The target is a bacterial molybdopterin adenylyltransferase.

Target sequence: MCGCNHRTPRDQRCSGVSKGPDVEKKYGGSIRIGILTVSDRASRGEYADEGGPAVHDYLREVLCVSWDPEIQIVSDEVECVATAIKDMSSHGCCLIITTGGTGPAPRDVTPEATERVCSKMLPGFGELMRQVSLQYVPTAILSRQTAGVCGGALVVNLPGRPKSICECLDAVFPAIPYCIDLIHTGNTTPPYLETDPIRMKSFRPKGK

Starting nanobody, numbered sequentially along the chain: EVQLVESGGGLVQAGGSLRLSCVASGIDVRYATLAWYRQPPGNERDWVATIDPYETDYADSVKGRFTVSRDNAKNTLYLQMNSLEPEDTATYYCWDGFWNIWGQGTLVTVSS

Every structure and outcome described here is a computed prediction, and nothing has been measured.

The first variant, Phe98Ser/Trp99Tyr, ranks far lower than its parent, the starting nanobody. In the parent, these CDR3 residues cover a largely nonpolar patch of the target: Phe98 lies against Ile35, Gly52, Pro53 and Ile71, and Trp99 against His56 and Ile71. The variant cannot be placed reliably on the target. Both replacements shrink the side chain and add a hydroxyl, which probably leaves this patch poorly covered.

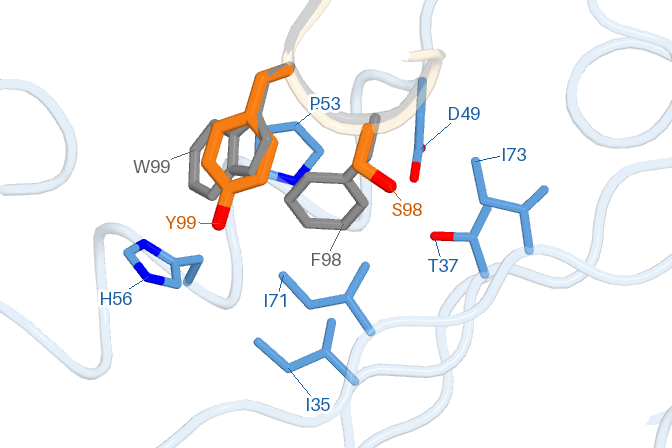
Phe98Ser/Trp99Tyr is laid onto the parent's pose near target Ile35, Pro53, His56 and Ile71, with old side chains gray, new ones orange and target residues blue. The close-ups each come from a single predicted structure, whose polar contacts are dashed; some don't hold up in repeat predictions, and the text doesn't count them.

With Tyr31Lys/Asn100Arg, the design ranks much lower. The parent's Tyr31, in CDR1, rests on target Glu70 and His91, while Asn100, in CDR3, meets target Ala48. A lysine near a glutamate might suggest a salt bridge, yet no dependable binding mode emerges. Long, charged side chains may be poor substitutes at these packing contacts.

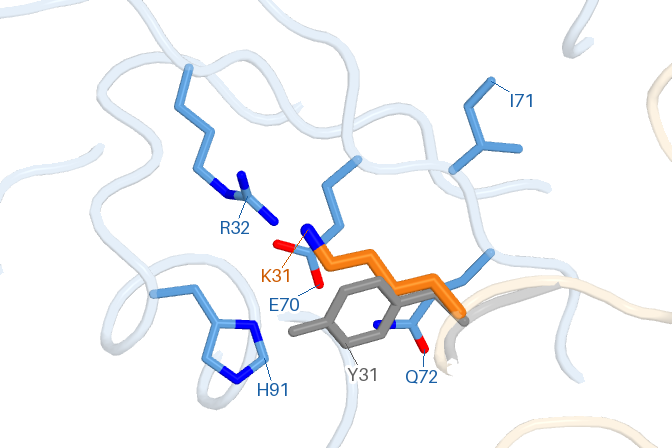
Tyr31Lys is overlaid on the parent's pose beside target Glu70, Gln72 and His91.

Tyr54Phe/Gly97Lys ranks far below the parent. Tyr54, in CDR2, hydrogen-bonds to target Gln72 and Asp87 and leans on Val74 and Thr83. Gly97, in CDR3, makes a backbone-to-backbone hydrogen bond with target Asp49. Phenylalanine lacks tyrosine's hydrogen-bonding hydroxyl, and lysine brings a charge close to the target's backbone. Either could explain why the modelled complex becomes uncertain.

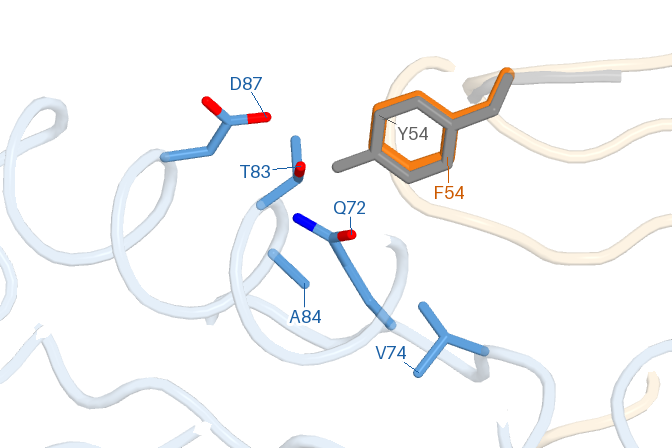
Tyr54Phe is superimposed on the parent's pose among target Gln72, Val74, Thr83 and Asp87.

The pair Tyr31Leu/Trp95Glu also ranks much lower. Trp95, in CDR3, spreads its ring across a target loop at Gly45, Tyr47 and Ala48, and glutamate offers a charge in place of that broad surface. Leucine meanwhile removes the ring beside target Glu70 and His91. The variant has no trustworthy placement, and the two effects cannot be separated.

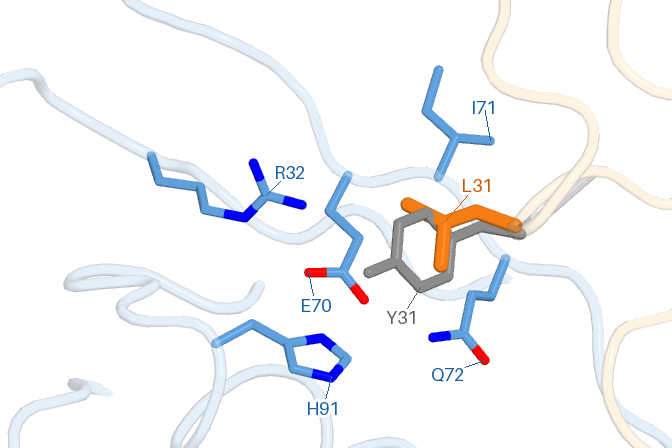
Tyr31Leu is laid onto the parent's pose near target Arg32, Glu70 and His91.

For Tyr31Phe/Phe98Met, the ranking is again far lower, and the position of the nanobody is unresolved. Residue 31 keeps the ring that faced target Glu70 and His91 and loses only a hydroxyl. Methionine keeps residue 98 hydrophobic, but a flexible chain may fit between target Ile35, Pro53 and Ile71 less well than a flat ring.

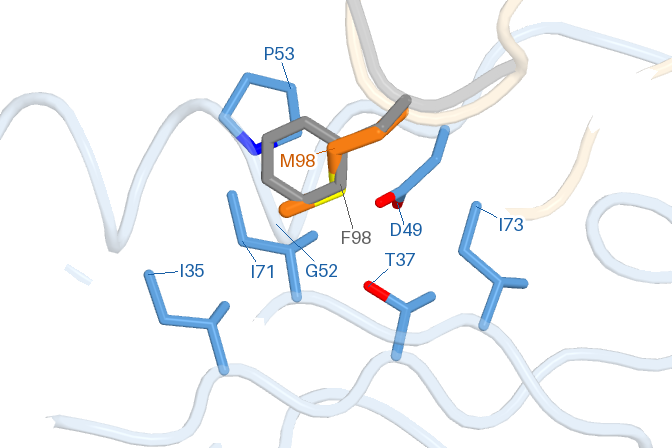
Phe98Met is shown with target Ile35, Gly52, Pro53 and Ile71.

Thr33Ile/Phe98Tyr falls far lower in rank. The parent's Thr33, in CDR1, sits against target Ile73, and isoleucine adds bulk there. Tyrosine carries a hydroxyl into the nonpolar surroundings of Phe98, where it may lack room or a partner. The prediction settles on no clear arrangement, so both explanations remain tentative.

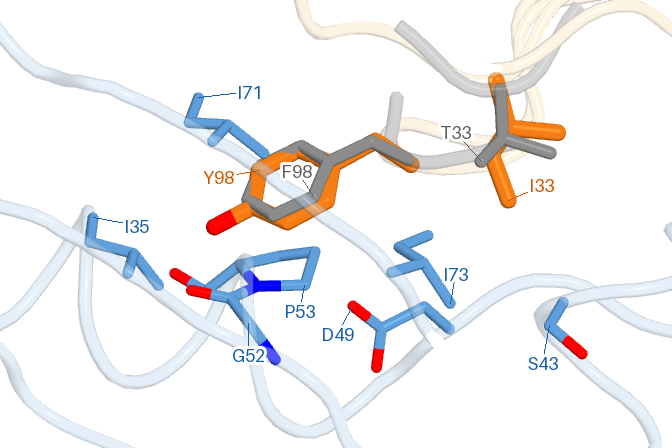
Thr33Ile/Phe98Tyr appears among target Ile35, Pro53, Ile71 and Ile73.

The variant Pro53Asn/Gly97Tyr ranks much lower than the parent. The binder's Pro53, in CDR2, only grazes target Gln72, so it has little direct contact to lose, although it may shape its loop. Tyrosine puts a large polar ring at the residue whose backbone bonds to target Asp49. Crowding is plausible, but the predicted complex is too uncertain to show it.

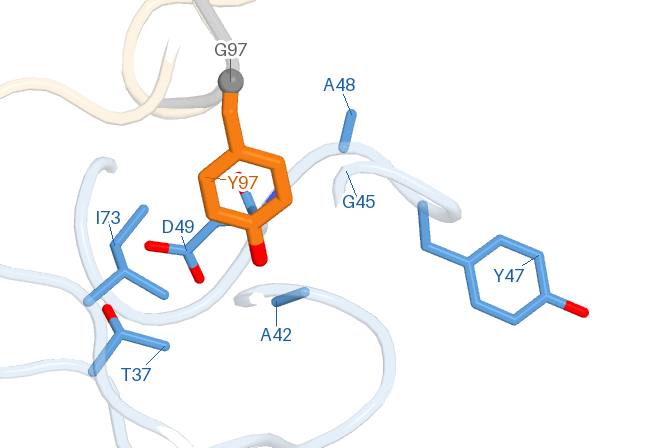
Gly97Tyr is drawn beside target Ala42, Tyr47, Ala48, Asp49 and Ile73.

Combining Gly97Phe/Phe98Gln gives a far lower rank. The replacements add a ring beside the backbone bond to target Asp49 and remove the one covering target Ile35, Pro53 and Ile71. No convincing docking results. Polar glutamine probably suits that patch badly, and a ring one position earlier does not appear to compensate.

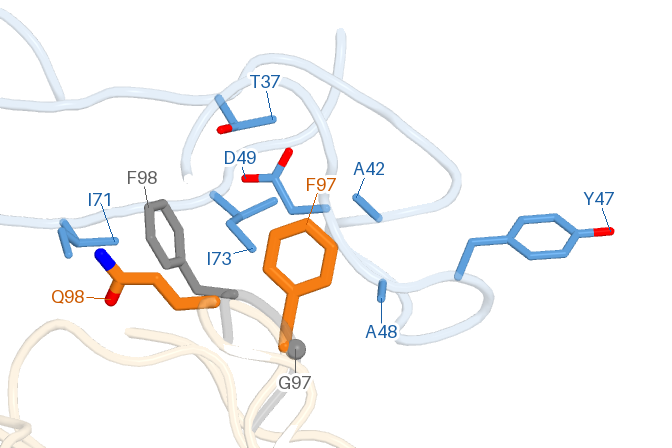
Gly97Phe/Phe98Gln is overlaid on the parent's pose near target Ala42, Asp49, Ile71 and Ile73.

Tyr31Phe/Gly97Val ranks far higher and becomes the new parent. Val97 keeps the backbone bond to target Asp49 and adds contacts with Ala42, Ala48 and Ile73, apparently filling a small hydrophobic space that glycine left empty. Phe31 stays on target His91 and shifts from Glu70 to Gln72. The binder's framework residue Trp47 also gains a hydrogen bond to the backbone of target Arg44. Valine offers the more obvious explanation, but neither replacement is tested alone.

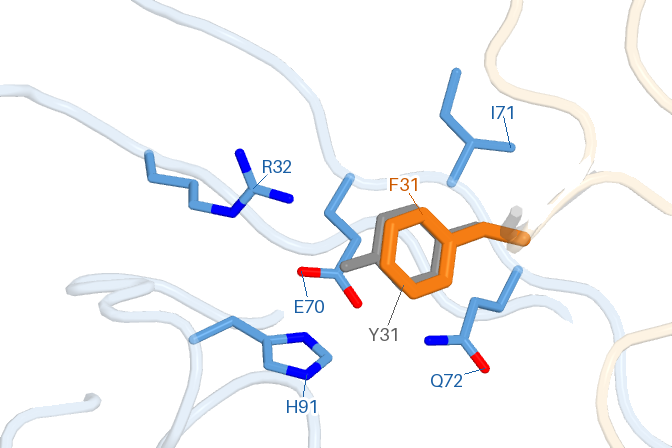
Tyr31Phe is shown with target Glu70, Gln72 and His91.

Against this parent, Phe31Met/Pro53Trp ranks much lower. Trp53 reaches well beyond proline, hydrogen-bonding to target Gln72 and touching Val74 and Thr83, and the binder's Phe98 picks up target Ile73. However, Met31 keeps only Gln72 and lets go of His91. The binder's Tyr54 loses its bond to Gln72 and its contact with Ala84, and the bond from Trp47 to target Arg44 disappears. The tryptophan may be competing for a surface that Tyr54 already serves.

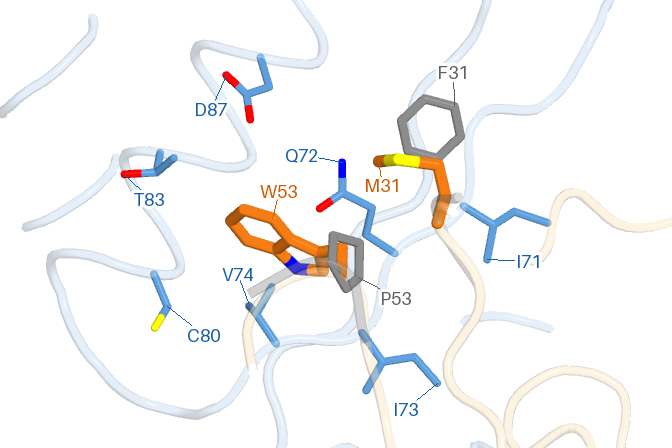
Phe31Met/Pro53Trp is drawn with target Gln72, Val74, Thr83 and Asp87.

Val97Thr/Phe98Tyr ranks far beneath the parent and cannot be positioned with any certainty. Each replacement introduces a hydroxyl on a largely nonpolar surface: residue 97 faces target Ala42, Ala48 and Ile73, and residue 98 faces Ile35, Gly52, Pro53, His56 and Ile71. Burying a hydroxyl without a partner is generally costly, even when shape is nearly preserved.

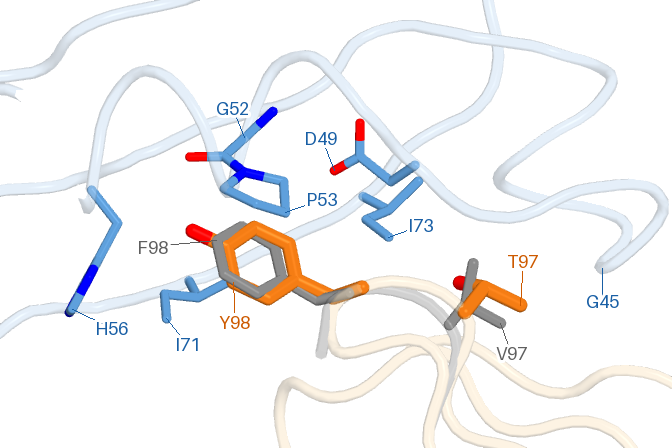
Val97Thr/Phe98Tyr appears near target Asp49, Pro53, His56, Ile71 and Ile73.

Introducing Asp52Asn/Val97Phe puts the design far lower. Phe97 retains valine's contacts and backbone bond, and extends further over target Tyr47 and Asp49. Yet the binder's Phe98 loses target His56, and Trp47 loses its bond to target Arg44. In CDR2, Asp52 brushes target Ser43 and Ile73, whereas Asn52 brushes only Ile73. A likely reading is that the ring fits at 97 only by displacing other parts of the interface.

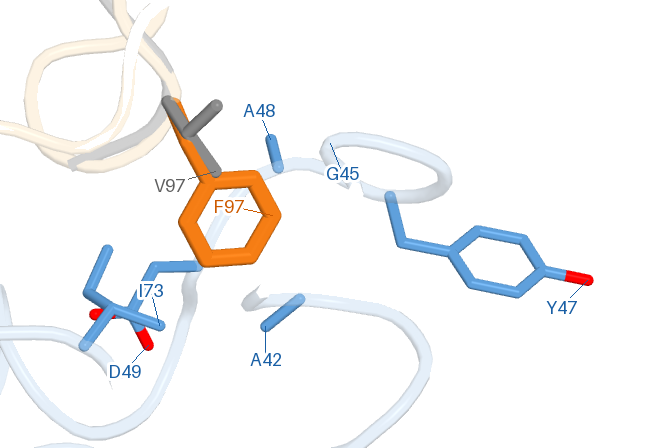
Val97Phe is shown among target Ala42, Tyr47, Ala48, Asp49 and Ile73.

Tyr54Gly/Asp57Tyr ranks lower than the parent. In CDR2, Tyr57 lies against target Arg44, which aspartate hardly reached. Gly54, though, makes no lasting contact, giving up the hydrogen bonds to target Gln72 and Asp87 and the packing against Val74, Thr83 and Ala84. The binder's Phe98 also slips off target His56. These losses seem to outweigh the gain.

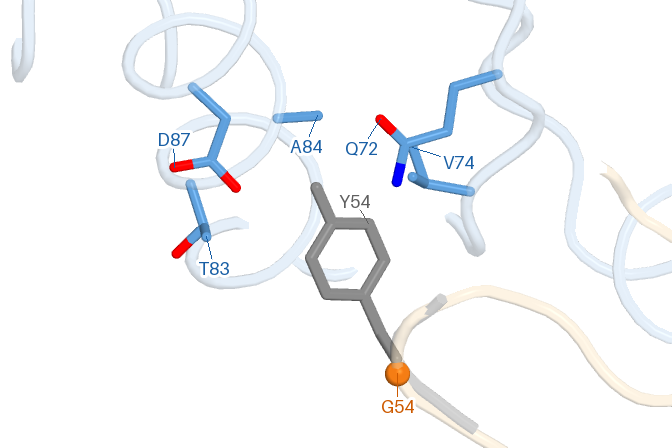
Tyr54Gly is drawn with target Gln72, Val74, Thr83, Ala84 and Asp87.

With Pro53Ala/Asp57Tyr, the design ranks higher, and both replacements are carried forward. Ala53 skims target Gln72 just as proline did. Tyr57 again meets target Arg44, this time with Tyr54 intact. An aromatic face can stack against arginine, which may be more useful here than a distant opposite charge. Alanine could also contribute by changing the loop's flexibility.

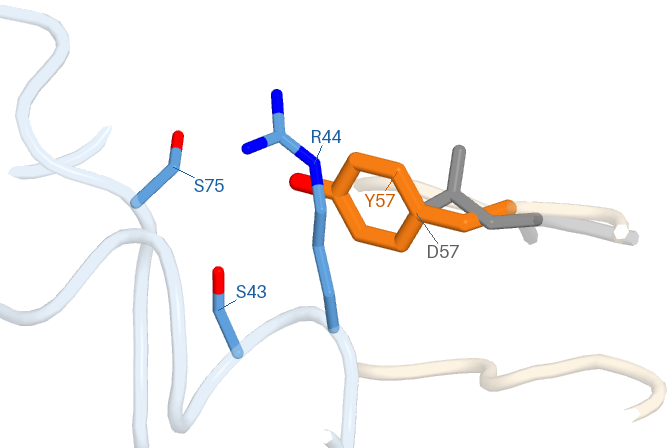
Asp57Tyr is shown beside target Ser43, Arg44 and Ser75.

The single replacement Asp52Asn ranks higher, and this variant takes over as parent. Both residues make only glancing contact with target Ser43, Ile73 and Val74, and the binder's Tyr54 loses its bond to target Gln72, so the contacts do not explain the gain. Removing a charge near nonpolar residues may help. The result also suggests that Val97Phe was the costly half of the earlier Asp52Asn/Val97Phe, although the parents differ.

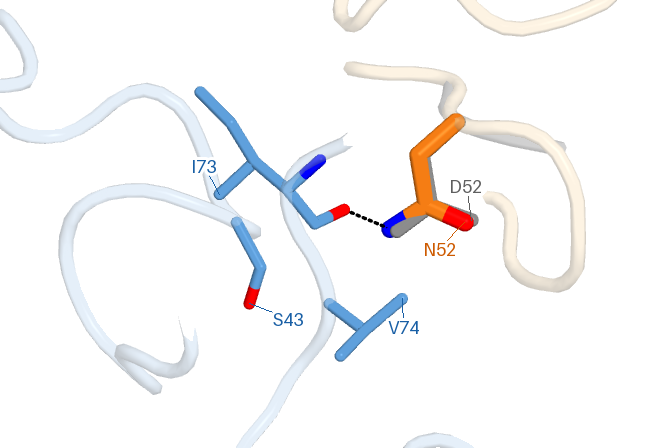
Asp52Asn appears with target Ser43, Ile73 and Val74.

Thr33Val/Val97Thr ranks much lower than the parent. Val33 still touches target Ser43 and Ile73 but cannot make threonine's hydrogen bond to the Ile73 backbone. Thr97 keeps the backbone bond to target Asp49, but trades Ala42, Ala48 and Ile73 for Gly45. The binder gains bonds from Asn52 to the target's Ser43 backbone and from Tyr54 to Gln72, while losing the one from Trp47 to the Arg44 backbone. Since valine and threonine have similar shapes, polarity is the likely issue: a hydroxyl seems useful at 33 and unwelcome at 97.

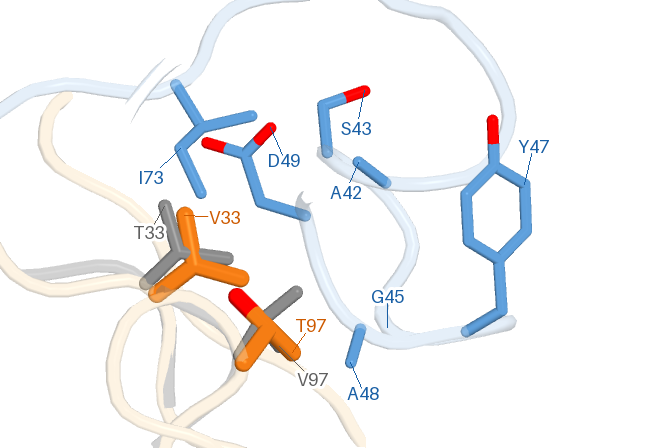
Thr33Val/Val97Thr is drawn among target Ala42, Ser43, Ala48, Asp49 and Ile73.

The best design overall carries Tyr31Phe/Asp52Asn/Pro53Ala/Asp57Tyr/Gly97Val. It ranks far higher than the starting nanobody, and its interface is predicted with confidence.

Final sequence: EVQLVESGGGLVQAGGSLRLSCVASGIDVRFATLAWYRQPPGNERDWVATINAYETYYADSVKGRFTVSRDNAKNTLYLQMNSLEPEDTATYYCWDVFWNIWGQGTLVTVSS

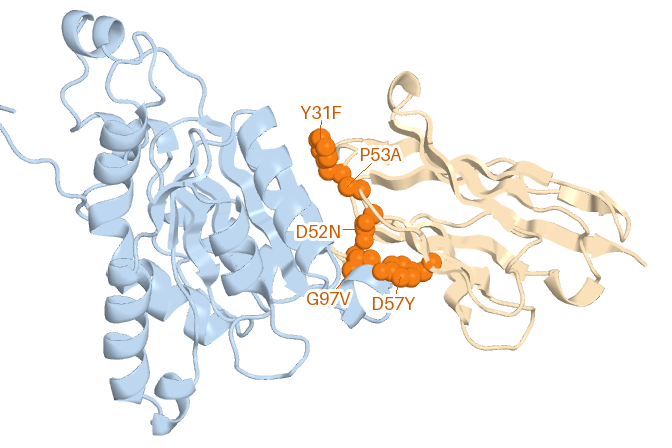
The whole final complex shows the target in pale blue and the binder in pale orange, with side chains that differ from the start as orange spheres.

On this target, the predictions favor a hydrophobic CDR3. Position 97 suits a compact nonpolar valine, which meets target Ala42, Ala48 and Ile73 while its backbone bonds to Asp49. Around it, Trp95 covers the target's Gly45, Tyr47 and Ala48, Phe98 covers Gly52, Pro53, His56 and Ile71, and Trp99 shares the last two.

Elsewhere, the predictions favor rings and well-placed hydrogen bonds. The binder's Phe31 sits against target Glu70, Gln72 and His91, and Thr33 bonds to the Ile73 backbone. Tyr54 bonds to target Asp87 while resting on Val74, Thr83 and Ala84, and Tyr57 lies along Arg44. The binder's Tyr37, Trp47 and Thr50 hold the target backbone at Arg44 and Gly45, and Glu55 bonds to target Ser75. Neutral asparagine is preferred to aspartate at binder position 52, and a small residue serves at 53.

The predictions argue against charges, hydroxyls or large rings at binder position 97, any tested substitute for Phe98, loss of the ring at 31 or the hydroxyl at 33 or 54, and tryptophan at 53. Most of these lessons come from paired replacements, so they are less certain for individual residues. Throughout, added contacts tend to be favored only when the rest of the interface stays in place.